Student: The target is an archaeal HTH hxlR-type domain-containing protein, with this sequence: MTKEQSEECHLLHSAWNDLTKVWTLPVIHALSLKQPARFNELKRRIQNISATSLAERLNELDQRKVVERKVYPETPPRVEYALTKKGMELSEILGGLADWVMKWDKPSNNTPRANDEKVRAAVRSK

The starting minibinder is: SSRSRAEEEEDARLTREILRLAPRARERARRIGPGNSSAAARRLRRTLRTAEPFEAGGPDDFDADSKRELLSNLRRVLA

Predicted complex (target, then binder):
């Protein structure tokens, strides 16, 4: 294996490990829907995420420069989260994943009509 | 209003307790130092990462369930 191939493999492996951590993709997706966002706004957009998990994911994404945390010196201080340029590019890739899901798993093609509302509700709640 | 008076009183109580305990947890983390990698130190730092947006963004950014979770974690790490 060449030095260049080894470095690329290491980078991809690292990215894969980070992106597959629970809640990571949902947090990025929630920001892409409307940003900037405050903590509780994000928590409400992500069904079943705990405050602890959201705080952990936001901190990790901030360390990786995917999310930026901005503190505005108001009284009381206002904290907002937004995607960086790196995060916006990643969000576009996730949009392609969403398109792929809608193309292949859209209920009108293969799913009984009785289940249609449950499937769409589950997708929208993300 | 979608909340009862009892719910508002509980929310205020949770807020007061979090604001009382969070500085104590920060002081303990300061004494332990950033190099301590024990399980207790990790739990303490994890709890403080949740407390930071609460304190910085104001209590109104957290619902009651989030406040209960944070308070429970603060009590655990200070026990």
């Amino acid at each position: 294996m060449t030095k260049e191939q080894s470095e690329e493999c290491h980078l991809l492996h690292s990215a894969w490990n980070d992106l597959t951590k629970v809640w990571t993709l949902p947090v990025i997706h929630a920001l892409s829907l409307k940003q900037p966002a405050r903590f509780n706004e994000l928590k409400r957009r992500i069904q079943n995420i705990s405050a602890t998990s959201l705080a952990e994911r936001l901190n990790e994404l901030d360390q990786r420069k995917v999310v930026e945390r901005k503190v505005y010196p108001e009284t009381p201080p206002r904290v907002e989260y937004a995607l960086t340029k790196k995060g916006m590019e990643l969000s576009e890739i996730l949009g392609g994943l969403a398109d792929w899901v809608m193309k292949w798993d859209k209920p009108s093609n293969n799913t009984p009509r009785a289940n249609d509302e449950k499937v769409r509700a589950a997708v929208r709640s993300k | 209003s979608s909340r009862s008076r009892a719910e508002e009183e509980e929310d205020a109580r949770l807020t007061r307790e979090i604001l009382r305990l969070a500085p104590r947890a920060r002081e303990r983390a300061r004494r332990i130092g950033p190099g301590n990698s024990s399980a207790a130190a990790r739990r303490l730092r994890r709890t403080l990462r949740t407390a930071e947006p609460f304190e910085a963004g104001g209590p109104d950014d957290f619902d009651a369930d989030s406040k209960r979770e944070l308070l429970s974690n603060l009590r655990r790490v200070l026990a």

Tutor: Every structure and binding outcome here is a computed prediction, not a measurement.

Student: Does R49I improve binding to the target?

Tutor: Yes, it is predicted to. In the binder's second helix, Arg49 forms a salt bridge with target Glu56 and rests against Asn59. Isoleucine gives up the bridge, keeps Asn59 and adds target Ala55, while binder Pro53 loses touch with target Phe39. A compact hydrophobic side chain may suit the surface around Ala55 better than a long, charged one. R49I is carried forward.

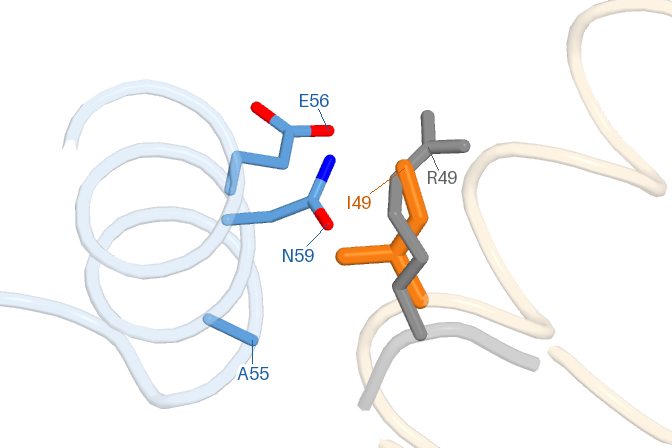
R49I beside target Ala55, Glu56 and Asn59, with the old side chain gray, the new one orange and target residues blue. These views use one predicted model apiece and draw its polar contacts as dashes; only those that persist from model to model count as bonds in the text.

Student: What does T50A do to the strength of the complex?

Tutor: Nothing notable, in the model. Binder Thr50, in the same helix, lies against target Ala51 and Ala55, whereas alanine meets Thr52. Binder Ile49 also picks up target Glu56, and binder Pro53 regains target Phe39. The gains may simply offset the losses. The running best keeps Thr50.

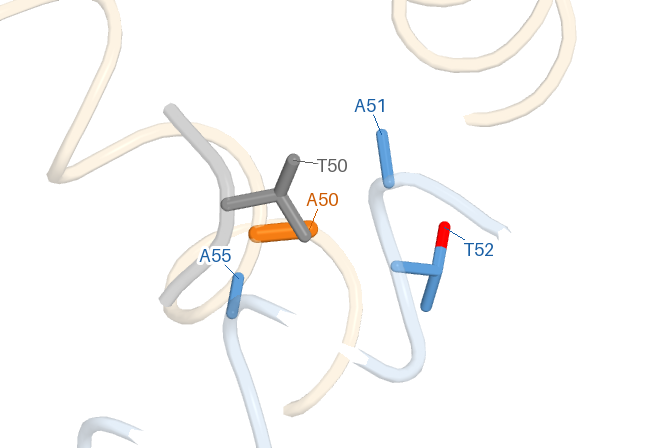
T50A with target Ala51, Thr52 and Ala55.

Student: Say whether D61M raises binding.

Tutor: It doesn't; it lowers predicted binding sharply. Asp61, in the loop between the binder's second and third helices, makes a salt bridge with target Arg38 and a backbone-to-backbone hydrogen bond with Asn40. With methionine, the binder cannot be placed reliably. A long, neutral side chain probably fits this polar setting poorly.

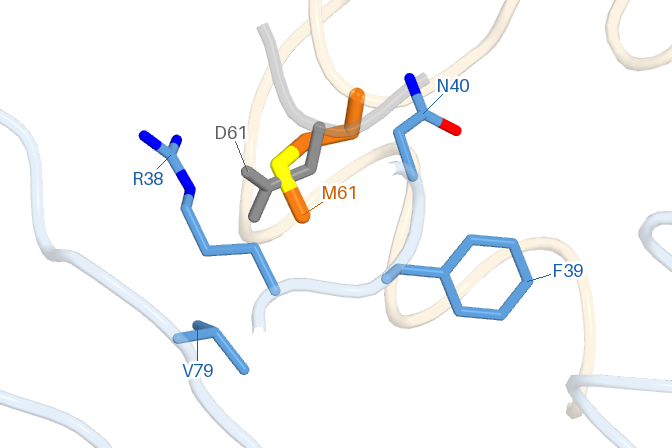
D61M near target Arg38, Phe39, Asn40 and Val79.

Student: How does the P53Y candidate fare against the target, compared with the running best?

Tutor: It is predicted to fare far better. Pro53, in the binder's second helix, only grazes target Arg69 and Tyr81. Tyrosine settles against both, reaches Phe39, Ala55, Leu58 and Asn59, and hydrogen-bonds to the Asn59 backbone. The ring appears to fill a partly hydrophobic pocket that proline leaves vacant, with a polar partner available for its hydroxyl. Elsewhere, binder Thr50 gains contact with target Thr52, and binder Asp63 loses its salt bridge to target Lys43. The running best becomes R49I/P53Y.

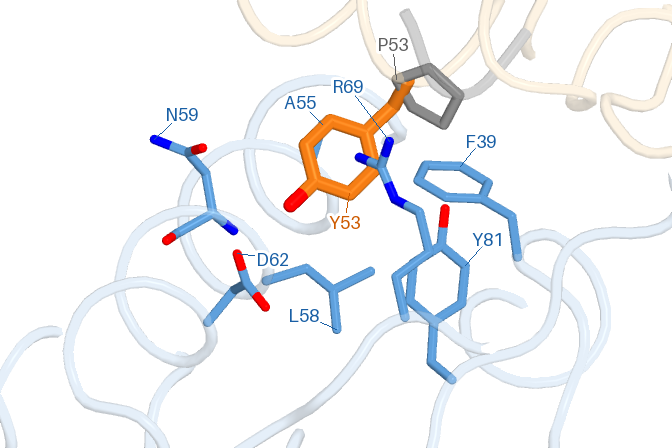
P53Y among target Phe39, Ala55, Leu58, Asn59, Arg69 and Tyr81.

Student: How does binding shift, if at all, with E69Q?

Tutor: Predicted binding shifts steeply downward. Glu69, in the binder's third helix, sits against target Ala51 and hydrogen-bonds to the backbone of Ala51 and Thr52, as well as to the Thr52 side chain. Glutamine is nearly the same size, yet gives no dependable model of the complex. It removes the charge and turns an acceptor into a donor, which suggests that this site favors a carboxylate.

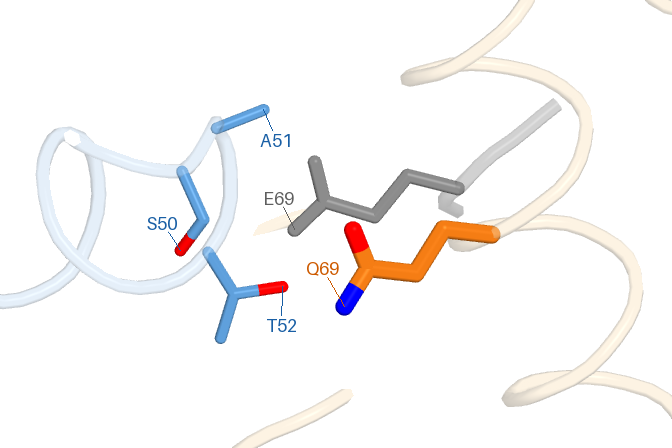
E69Q beside target Ser50, Ala51 and Thr52.

Student: Is the Y53M candidate a stronger or weaker binder than the running best?

Tutor: Much weaker, by prediction. Methionine still touches target Phe39, Ala55, Leu58 and Asn59, but loses Arg69, Tyr81 and the hydrogen bond to the Asn59 backbone. Binder Thr50 also parts from target Thr52. A flexible hydrophobic chain seems a poor substitute for a flat ring with a polar tip.

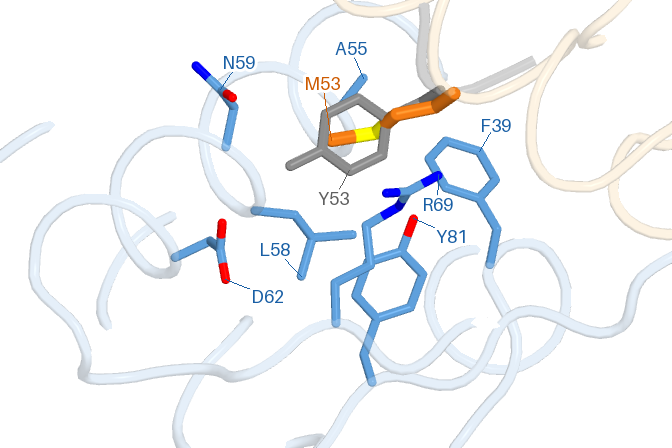
Y53M with target Phe39, Ala55, Leu58, Asn59, Arg69 and Tyr81.

Student: Does F62L improve binding to the target?

Tutor: No, it makes predicted binding far worse. Phe62, in the binder's loop, leans on target Phe39, pairing aromatic side chains. The leucine candidate has no trustworthy bound arrangement. Leucine is hydrophobic too, but its shorter, branched shape may be unable to reproduce the contact of a broad ring.

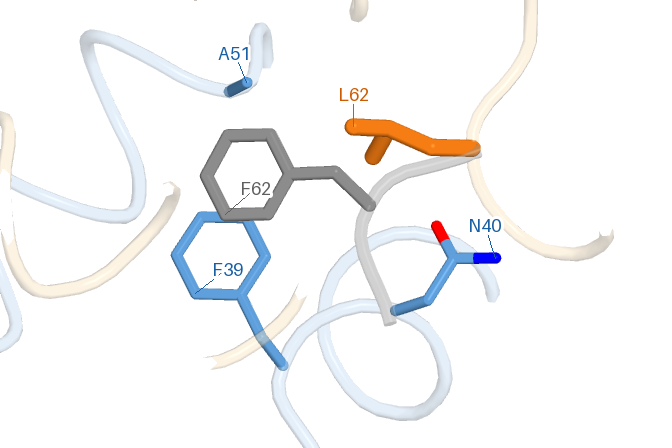
F62L near target Phe39, Asn40 and Ala51.

Student: What does F62M do to the strength of the complex?

Tutor: It weakens the modelled complex. Methionine keeps the contact with target Phe39, and binder Glu52 gains a salt bridge to target Arg69. The setback is smaller than with leucine, perhaps because a longer, pliable chain adapts better to Phe39. Phenylalanine still outperforms both and stays.

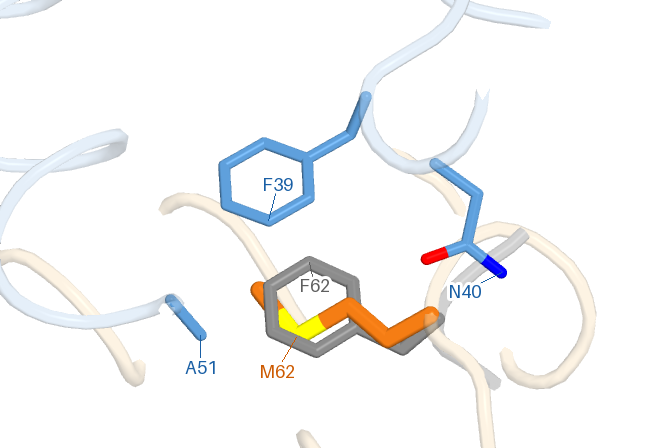
F62M near target Phe39, Asn40 and Ala51.

Student: Say whether Y53K raises binding.

Tutor: It doesn't; it is expected to lower it. Of tyrosine's partners on the target, lysine retains only Phe39 and Ala55, and it brings a positive charge close to target Arg69. Lost packing and charge repulsion probably both contribute, outweighing a salt bridge gained between binder Glu52 and that arginine.

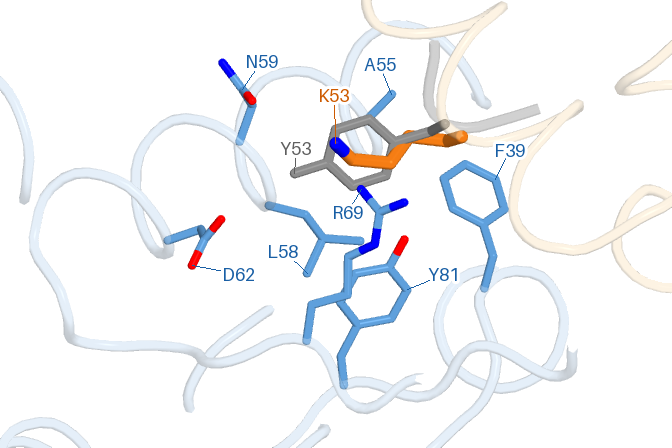
Y53K among target Phe39, Ala55, Leu58, Asn59, Arg69 and Tyr81.

Student: How does S66V fare compared with the running best?

Tutor: It fares far worse in the prediction. Ser66, in the binder's third helix, only brushes target Asn40, Lys43 and Ala51, and valine leaves the binder's placement uncertain. Such light contacts don't explain so large a loss. Possibly the space is too tight or too polar for a branched hydrophobic group.

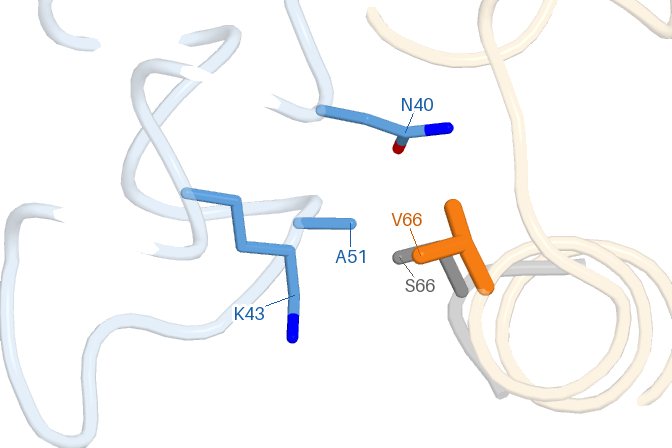
S66V with target Asn40, Lys43 and Ala51.

Student: Does binding shift with Y53S, and if so, which way?

Tutor: It shifts a long way downward in the model. Serine makes just a glancing contact with target Ala55, so tyrosine's packing and hydrogen bond are gone. Binder Arg46 also loses target Thr52. Serine has a hydroxyl, but presumably needs the ring's length to carry it to the target's Asn59 backbone.

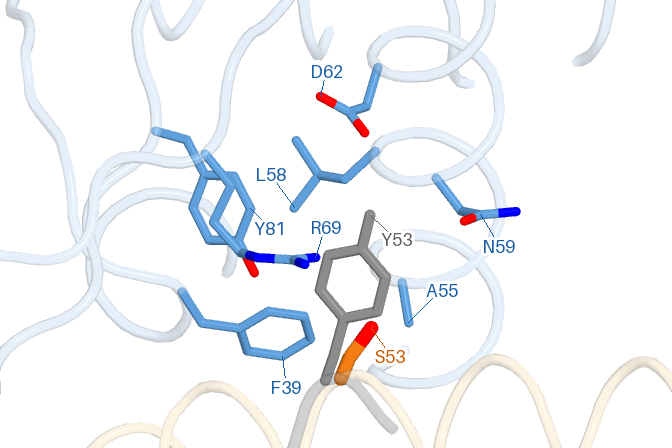
Y53S with target Phe39, Ala55, Leu58, Asn59, Arg69 and Tyr81.

Student: Is the E69R candidate stronger or weaker than the running best?

Tutor: Far weaker, as computed. Arginine puts a longer, positive hydrogen-bond donor where glutamate accepts bonds from target Ala51 and Thr52. No convincing complex emerges, so its contacts are unknown, but it is likely a poor partner for the backbone NH groups there.

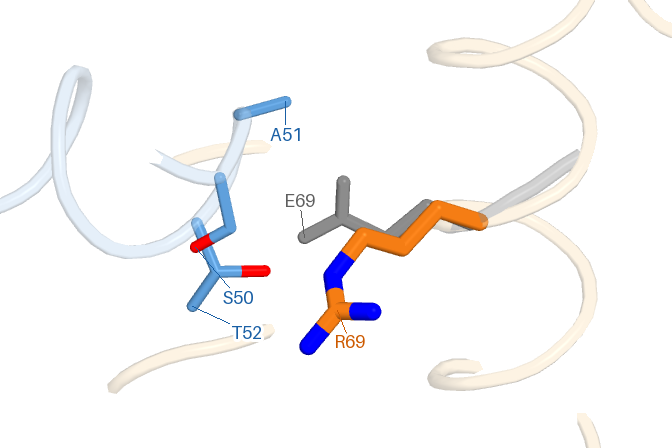
E69R laid onto the earlier design's pose, beside target Ser50, Ala51 and Thr52.

Student: Does G57W improve binding?

Tutor: No, predicted binding is much worse. Gly57, in the binder's loop, passes lightly by target Pro77 and Val79. With tryptophan, the model cannot settle on how the proteins meet. The large ring may crowd that spot, or the loop may depend on a backbone shape that glycine adopts most easily.

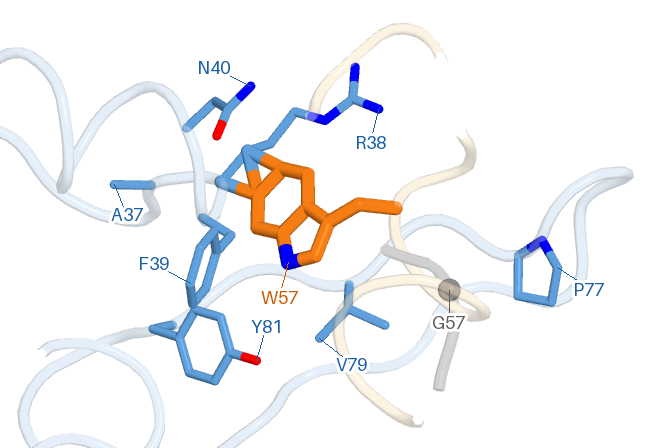
G57W near target Arg38, Phe39, Pro77, Val79 and Tyr81.

Student: What does G57P do to the strength of the complex?

Tutor: It is predicted to weaken it greatly. Proline makes fuller contact with target Pro77 and Val79 than glycine does, while binder Arg46 loses target Thr52. Added local contact therefore need not help the whole interface. Together with tryptophan, this suggests that the loop relies on glycine's small size or flexibility.

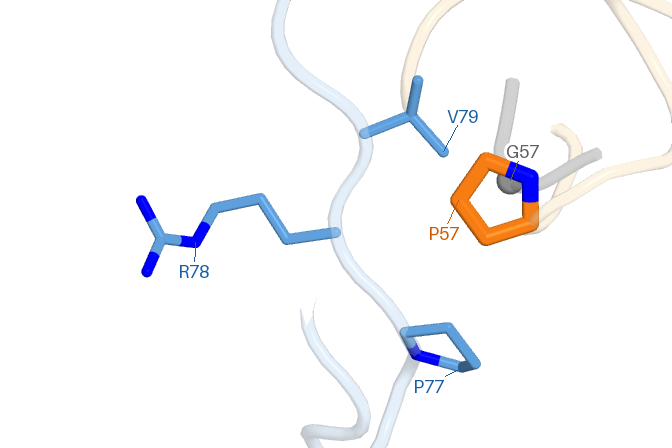
G57P beside target Pro77, Arg78 and Val79.

Student: Say whether E69L raises binding.

Tutor: It doesn't; computed binding falls heavily, and the bound structure is unreliable. Leucine's side chain cannot make glutamate's hydrogen bonds to target Ala51 and Thr52. Covering those polar groups without giving them a partner would probably be costly.

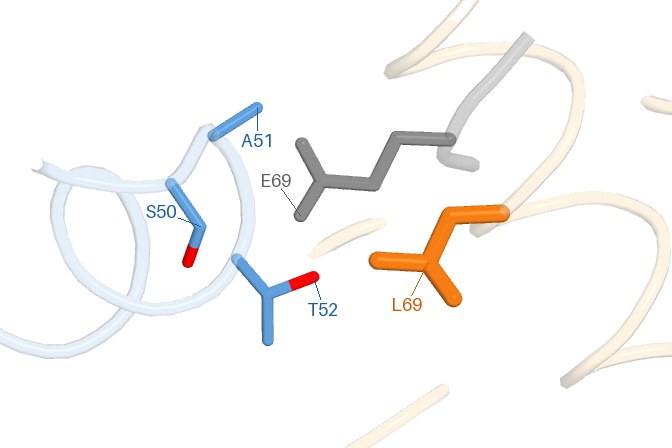
E69L with target Ser50, Ala51 and Thr52.

Student: How does the Y53I candidate fare next to the running best?

Tutor: It is predicted to fare worse. Isoleucine holds on to target Phe39 and Ala55 but misses Leu58, Asn59, Arg69 and Tyr81, and binder Thr50 loses target Thr52. It apparently fills only part of the pocket. The contacts don't explain why isoleucine and lysine cost less than methionine, which preserves more of them.

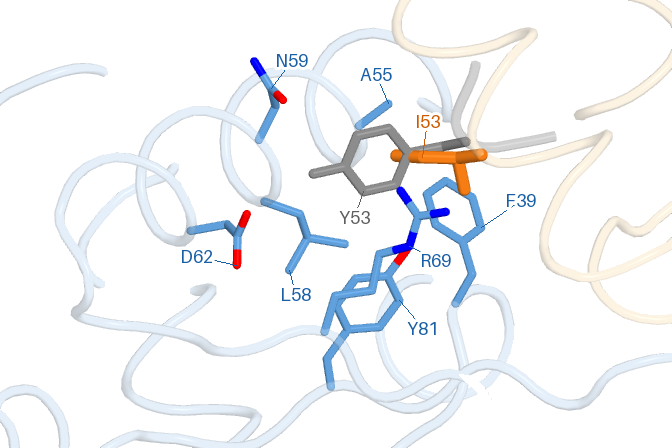
Y53I among target Phe39, Ala55, Leu58, Asn59, Arg69 and Tyr81.

Student: How does binding shift, if at all, with R46K?

Tutor: It doesn't shift appreciably in the prediction. Arg46, in the binder's second helix, lies along target Thr52 and Glu56 and forms a salt bridge with the latter. Lysine keeps only the packing against Glu56, so the other contacts seem to add little. The running best retains Arg46.

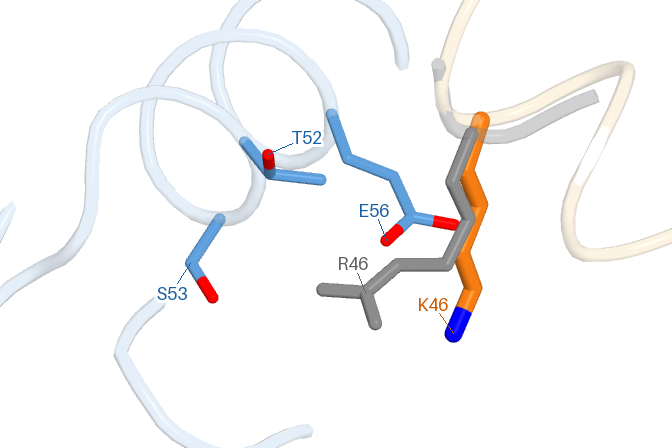
R46K near target Thr52, Ser53 and Glu56.

Student: Is the D61G candidate a stronger or weaker binder than the running best?

Tutor: Weaker, according to the model. In the running best, binder Asp61 now rests on target Phe39 and hydrogen-bonds to its backbone. Glycine instead makes a backbone-to-backbone bond with target Asn40, while binder Asp63 loses its contact there. Binder Pro59 gains target Pro76, and binder Glu52 bridges to target Arg69, but these don't make up the difference. As the methionine result also suggests, aspartate's short, polar side chain may help seat the loop.

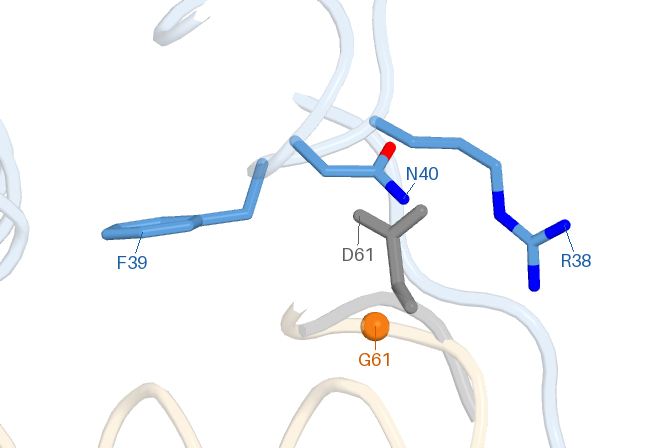
D61G with target Arg38, Phe39 and Asn40.

Student: Does E69D improve binding to the target?

Tutor: No, it is predicted to make binding far worse. Aspartate keeps the charge but has no lasting contact with the target, so the bonds to Ala51 and Thr52 disappear. Binder Phe62 picks up target Ala51, and binder Asp63 trades target Asn40 for a salt bridge with Lys43, without rescuing the candidate. Aspartate is one carbon shorter than glutamate, so reach appears to matter along with charge.

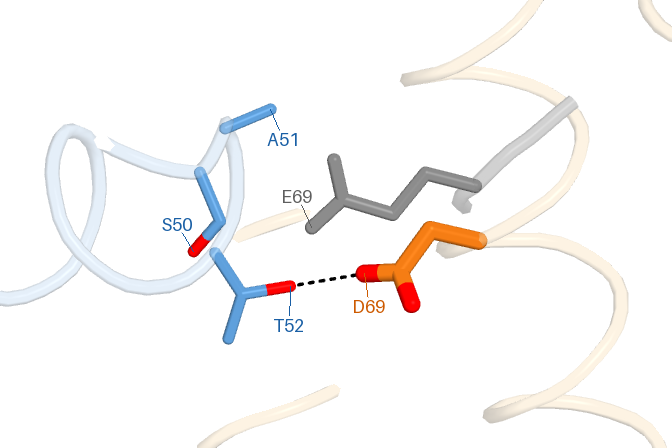
E69D beside target Ser50, Ala51 and Thr52.

Student: Which design is best overall?

Tutor: The one with the mutations R49I/P53Y. It is predicted to bind far better than the starting design, and its interface is modelled with confidence. Its sequence is: SSRSRAEEEEDARLTREILRLAPRARERARRIGPGNSSAAARRLRRTLITAEYFEAGGPDDFDADSKRELLSNLRRVLA

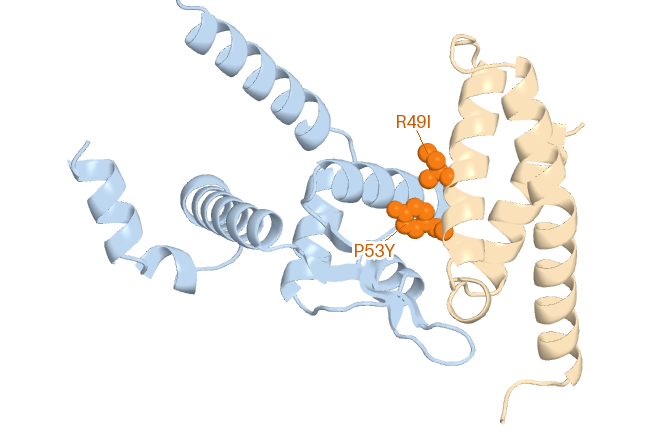
The whole final complex, with the target pale blue, the binder pale orange and the R49I/P53Y side chains as orange spheres.

Student: What does this target want from a binder?

Tutor: The predictions favor tyrosine at binder position 53, spanning the target pocket from Phe39 and Ala55 to Arg69 and Tyr81 and bonding to the Asn59 backbone. They also favor glutamate at binder position 69, with the length to bring a carboxylate to target Ala51 and Thr52. In the binder's loop, they prefer aromatic Phe62 and short, acidic Asp61 against target Phe39. Hydrophobic isoleucine does better than arginine at binder position 49, beside target Ala55, while position 46 tolerates lysine and position 50 alanine.

They argue against bulk or rigidity at binder Gly57 and against valine at Ser66, even though both residues hardly meet the target. They also discourage seemingly conservative swaps at the main contacts, such as glutamine or aspartate for binder Glu69 and leucine for Phe62, where shape, reach and chemistry appear to be needed together.